The target is a DUF1579 domain-containing protein from the Terrabacteria group: MNKTIMGDFLLSSGPATEYADKLMQYGQFVGSWDIDCTWFDSTGAQTQKKGEWHFGWILGGRGVQDVLFVKGAPPENYGTTLRCYDPSLDAWHIVWMQPYGREFVHLIGRKVGDRMINEGCGYNLTQLERWSFTEITASSFVWRGEISTDNGQTWILQQEMRAVRVSS

The starting design is a 63-residue minibinder: SKEEYRERAQAIADEVAEIYKSKGGLLSREERRELIQETIDKHKADIPIRDVIIDLGRHSLGR

The site spans target strands bearing Trp39, Leu68, Trp96, Trp131 and Trp143, bordered by loops around Ser42 and Asn124. The binder lays helix 3 and its tail, residues 60–63, against these strands, while helices 1 and 2 meet the borders. All structures and outcomes here, however plausible, are computed rather than measured. Each mutant derives from the best design so far, the incumbent, and only improvements are carried forward.

With glycine 57 to alanine and leucine 61 to threonine, predicted affinity decreases relative to the incumbent. Binder Gly57 originally makes a backbone hydrogen bond to target Trp39, and Leu61 rests against target Leu68 and Gln98. The mutant cannot be placed reliably; lost nonpolar packing is one possible cause.

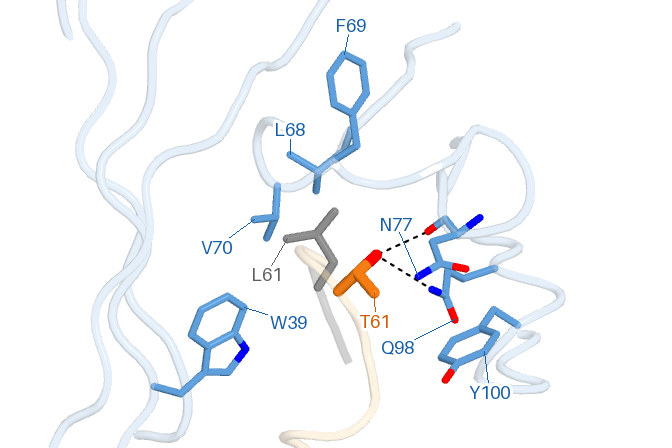
Leucine 61 (gray) to threonine (orange), with target residues including Leu68 and Gln98 in blue. Each close-up shows one of several predicted models, with close polar atoms joined by dashes; some don't hold up in repeat predictions, and the text doesn't count them.

Isoleucine 54 to glutamine, aspartate 55 to leucine, serine 60 to valine and leucine 61 to tyrosine, versus the incumbent: a large predicted advantage to the incumbent. No dependable binding mode emerges. Leucine and valine cannot reproduce the side-chain hydrogen bonds from binder Asp55 and Ser60 to target Ser42 and Glu103, which may contribute.

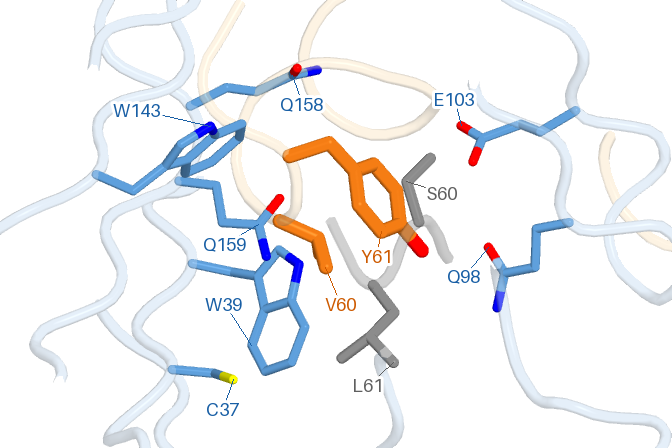
Leucine 61 to tyrosine and serine 60 to valine, overlaid on the earlier pose near target Trp39 and Glu103.

As for leucine 27 to asparagine with glycine 62 to valine, modelled binding is essentially unaffected. Position 27 trades a backbone hydrogen bond to target Asn124 for a bond to target Arg102. Valine settles against target Leu68 and Met161, which glycine only grazes, yet the pair brings no net gain.

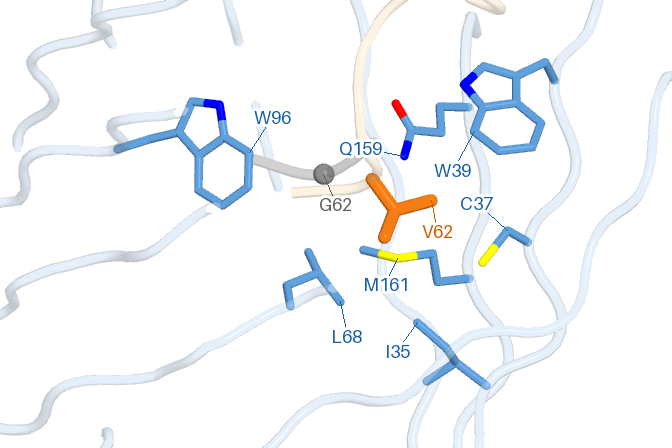
Glycine 62 to valine, beside target Leu68 and Met161.

Following serine 60 to proline and leucine 61 to phenylalanine, predicted affinity falls sharply. The mutant's placement is uncertain. Proline removes the hydroxyl that bonds to target Glu103 and restricts the backbone, while phenylalanine may crowd target Leu68.

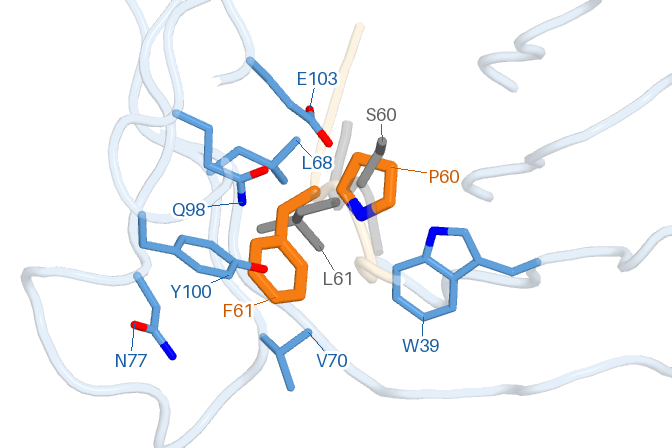
Leucine 61 to phenylalanine and serine 60 to proline, near target Leu68 and Glu103.

Setting arginine 6 to phenylalanine and glycine 62 to glutamine against the incumbent, computed binding strongly favors the incumbent. Binder Arg6 lies along target Asp41, Thr43 and Ala45, a largely polar edge that may suit phenylalanine poorly. Without a trustworthy mutant structure, the cause remains open.

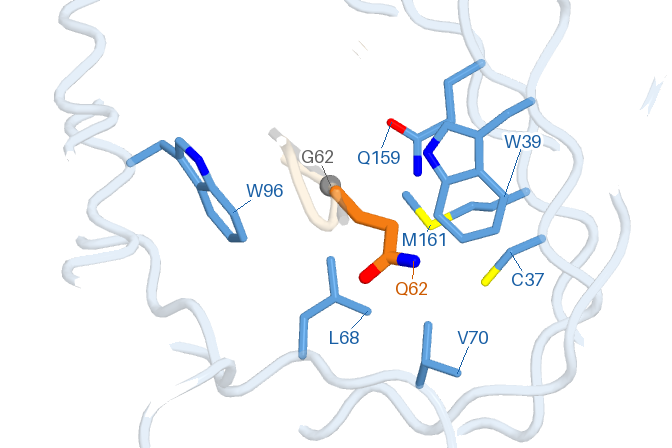
Glycine 62 to glutamine, near target Leu68, Trp96 and Met161.

In the case of arginine 6 to histidine and arginine 29 to tyrosine, predicted binding suffers. Binder Arg29 originally follows the target loop from Asn124 to Thr126. Rings may fit such surfaces less readily than flexible arginines, although the new contacts are unresolved.

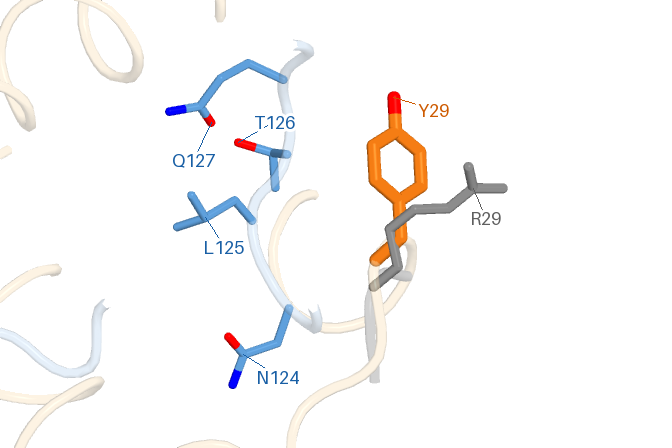
Arginine 29 to tyrosine, beside target Asn124, Leu125 and Thr126.

After arginine 32 to glutamate, arginine 50 to glutamate, aspartate 51 to asparagine and aspartate 55 to phenylalanine, expected affinity decreases greatly. No reliable complex is obtained. Possible costs include binder Arg32's packing against target Asn124 and Leu125, and binder Asp55's hydrogen bonding to target Ser42.

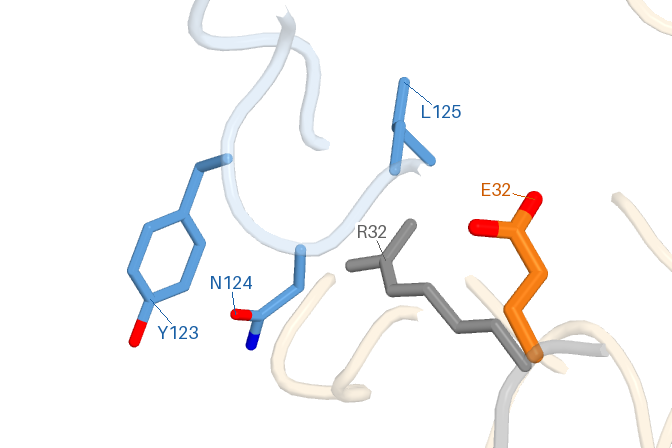
Arginine 32 to glutamate, overlaid on the earlier pose near target Asn124 and Leu125.

Arginine 33 to asparagine, isoleucine 54 to tyrosine, serine 60 to asparagine and arginine 63 to phenylalanine leave the incumbent a wide predicted advantage. Binder Arg63 lies against target Trp96, Trp131 and Trp143 and forms a salt bridge with target Glu103. Phenylalanine lacks that charge, perhaps one reason this mutant finds no definite position.

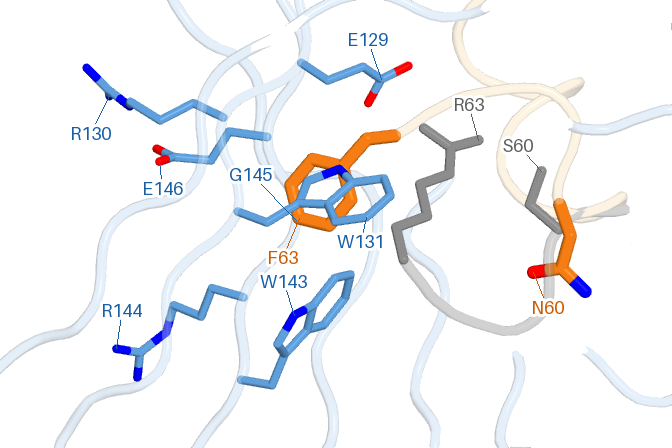
Arginine 63 to phenylalanine and serine 60 to asparagine, overlaid on the earlier pose with target Trp131 and Trp143.

For tyrosine 5 to histidine, glutamine 10 to asparagine, leucine 27 to isoleucine and leucine 61 to arginine, computed binding is about unchanged. Binder Asn10 retains the hydrogen bond to target Asp41, while positions 5 and 27 loosen their contacts. The new Arg61 reaches target Trp96, Trp131 and Trp143, but binder Arg63 loses its salt bridge, so gains and losses may cancel.

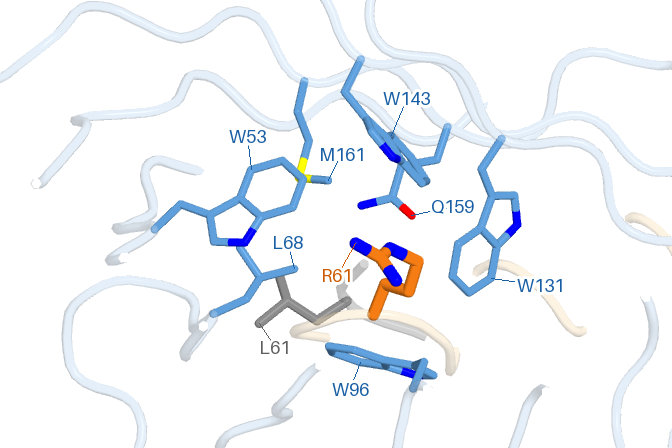
Leucine 61 to arginine, among target Trp96, Trp131 and Trp143.

With tyrosine 20 to histidine and lysine 21 to arginine, predicted affinity increases, and this mutant becomes the incumbent. Whereas tyrosine scarcely reaches target Arg102, histidine packs against it and hydrogen-bonds to its backbone. Binder Arg21 stays against target Tyr100 without lysine's hydrogen bond to it. The contacts suggest a better fit around Arg102, though neither mutation is tested alone.

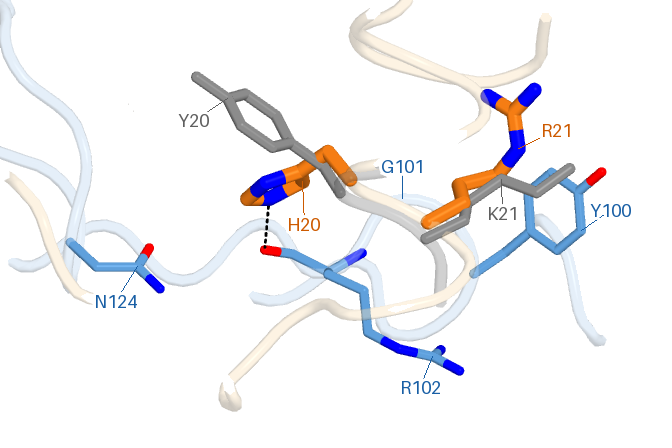
Lysine 21 to arginine and tyrosine 20 to histidine, near target Tyr100 and Arg102.

Arginine 6 to leucine, arginine 32 to histidine, serine 60 to aspartate and leucine 61 to phenylalanine, versus the incumbent: the incumbent is predicted to bind far better. The mutant's geometry is undetermined, but aspartate would plausibly repel target Glu103, serine's hydrogen-bond partner.

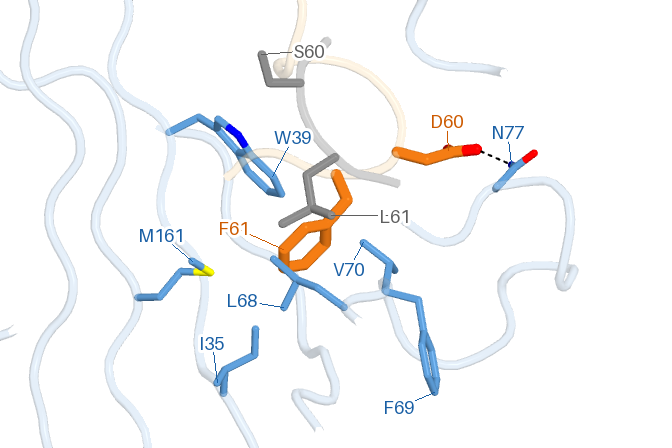
Leucine 61 to phenylalanine and serine 60 to aspartate, near target Trp39 and Leu68.

As for arginine 32 to methionine, aspartate 55 to serine, arginine 58 to isoleucine and serine 60 to aspartate, modelled binding suffers severely, with no credible arrangement. Besides again risking repulsion at position 60, this set removes binder Arg58 from target Trp39, possibly sacrificing a cation–aromatic attraction.

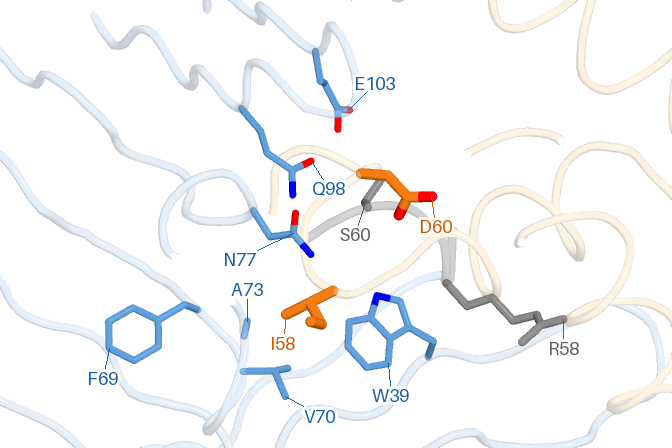
Serine 60 to aspartate and arginine 58 to isoleucine, near target Trp39 and Glu103.

Following glutamine 10 to serine and arginine 33 to leucine, expected affinity decreases. Leucine makes firmer contact with target Thr126, but serine loses glutamine's light touch on target Asp41, and binder Arg6 leaves target Thr43. A looser helix 1 may outweigh the gains, which include new backbone hydrogen bonds elsewhere.

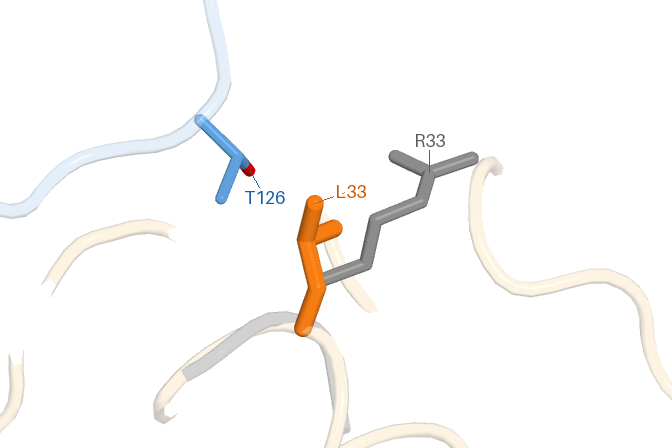
Arginine 33 to leucine, beside target Thr126.

Isoleucine 49 to valine, isoleucine 53 to valine, leucine 61 to methionine and glycine 62 to alanine give the mutant the predicted advantage, making it the incumbent. The valines leave their contacts unchanged. Methionine extends across target Leu68, Phe69 and Val70, alanine meets target Leu68 and Met161, and binder Arg63 regains a backbone hydrogen bond to target Trp143. Fuller nonpolar packing by the tail is a likely explanation.

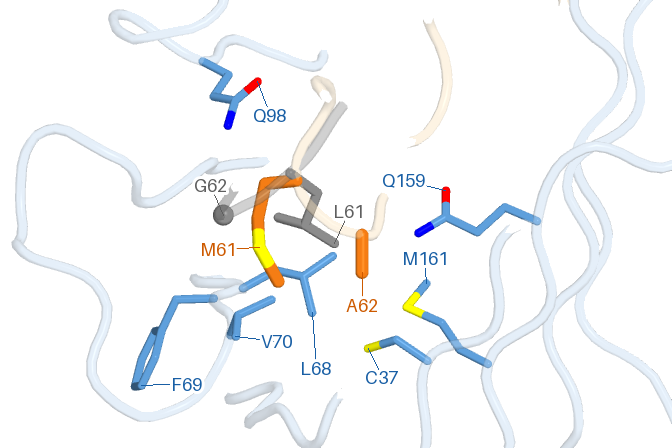
Leucine 61 to methionine and glycine 62 to alanine, with target Leu68, Phe69, Val70 and Met161.

In the case of valine 53 to isoleucine and methionine 61 to proline, computed binding suffers. Position 53 keeps its contacts with target Gln127, Thr149 and Gln158. Proline, however, only skims the surface and lacks methionine's backbone hydrogen bond to target Gln98, suggesting a poorly seated tail.

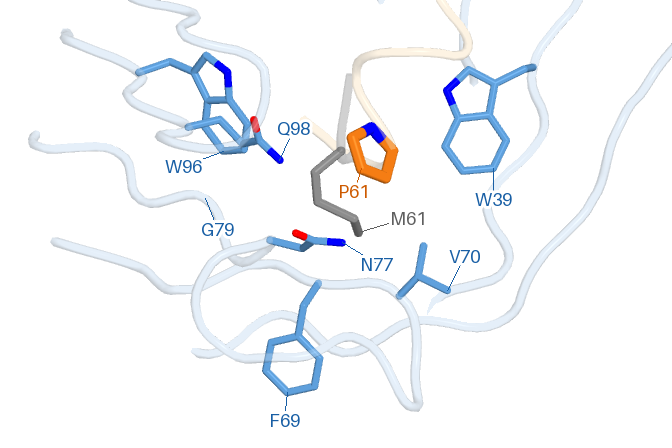
Methionine 61 to proline, near target Val70 and Gln98.

After leucine 26 to proline and leucine 27 to alanine, predicted affinity increases, and both mutations are kept. Position 26 exchanges packing against target Arg102 for a backbone hydrogen bond, while position 27 remains peripheral. Binder His20 gains contacts with target Arg102 and Asn124, so a stiffer, less bulky loop may help helix 1 settle.

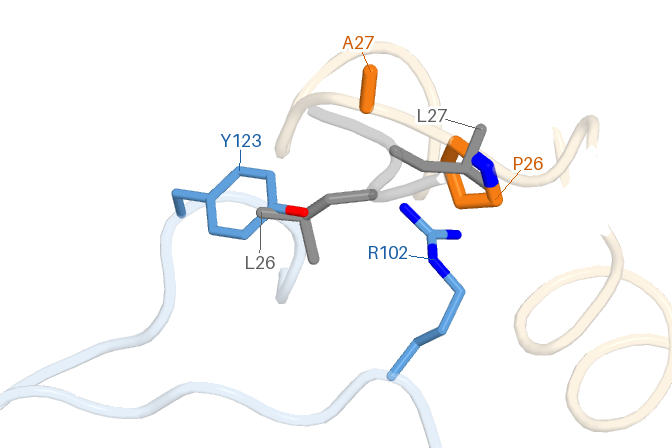
Leucine 26 to proline and leucine 27 to alanine near target Arg102 and Tyr123, with the old binder overlaid on the new pose.

Glycine 57 to tyrosine and arginine 63 to phenylalanine, versus the incumbent: a large computed advantage to the incumbent. Tyrosine hydrogen-bonds to target Glu129 in place of glycine's backbone bond to target Trp39. Phenylalanine moves to target Leu68, Phe69 and Val70, abandoning the tryptophans and arginine's salt bridges to target Glu103 and Glu129. The new contacts apparently cannot compensate.

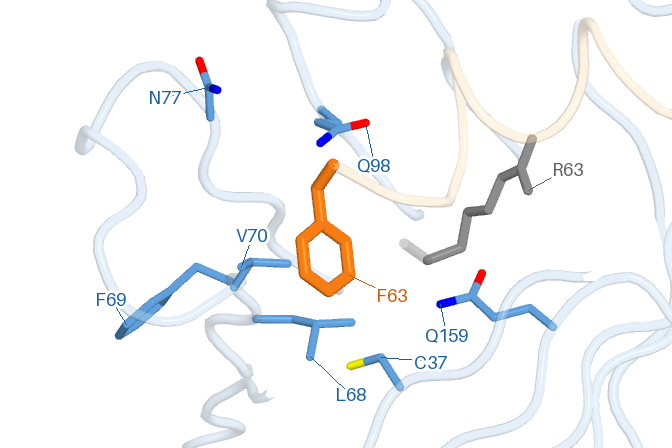
Arginine 63 to phenylalanine near target Leu68, Phe69 and Val70, with the old binder overlaid on the new pose.

For arginine 21 to valine, alanine 27 to valine, arginine 50 to proline and arginine 58 to tyrosine, predicted binding suffers greatly. The mutant has no reliable placement. Proline may disrupt helix 3, and the packing of binder Arg21 and Arg58 against target Tyr100 and Trp39 is also at risk.

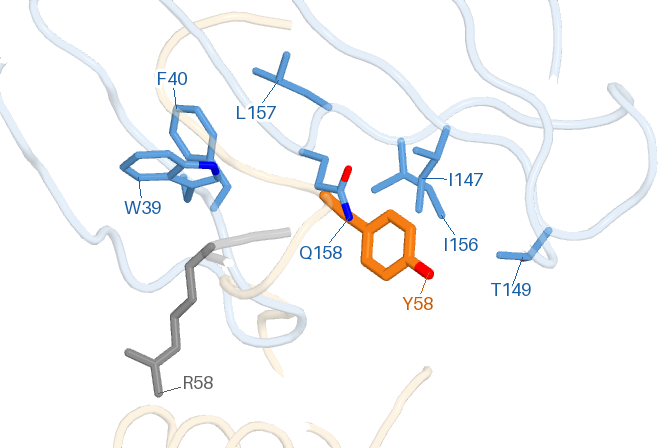
Arginine 58 to tyrosine, overlaid on the earlier pose near target Trp39.

The best design therefore carries His20, Arg21, Pro26, Ala27, Val49, Val53, Met61 and Ala62. Its interface is confidently modelled, and it is predicted to bind far better than the start.

Its sequence is: SKEEYRERAQAIADEVAEIHRSKGGPASREERRELIQETIDKHKADIPVRDVVIDLGRHSMAR

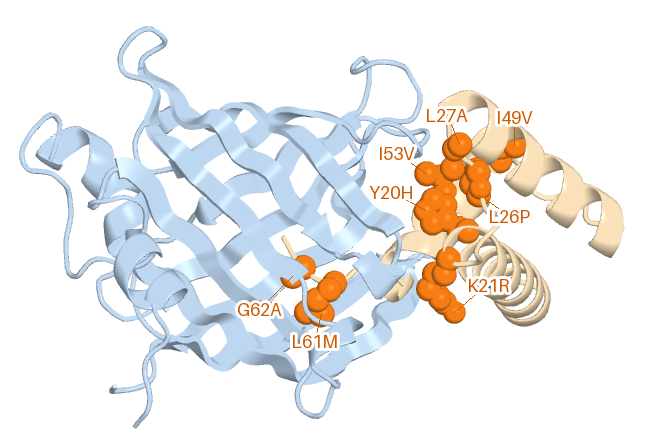
The final complex, with the target pale blue, the binder pale orange and the mutated side chains as orange spheres.

The predictions favor a binder whose tail matches the target's mixed chemistry. Arg63 suits the target's tryptophans and glutamates together, Ser60 offers a small hydroxyl to target Glu103, and flexible Met61 with small Ala62 covers the nonpolar patch around target Leu68. In helix 3, they favor aliphatic side chains at 53 and 54, Asp55 bonded to target Ser42 despite the like charge of target Asp41, and Gly57 and Arg58 against target Trp39. At the borders, binder His20, Arg21 and Pro26 engage target Tyr100 through Arg102, while binder arginines 6, 29 and 32 lie along the target's loops.

The predictions disfavor replacing binder Asp55, Gly57, Ser60 or the arginines at 6, 32, 58 and 63, and placing proline, threonine or an aromatic ring at 61. Because every mutant combines several mutations, these preferences are inferences from recurring patterns and contacts.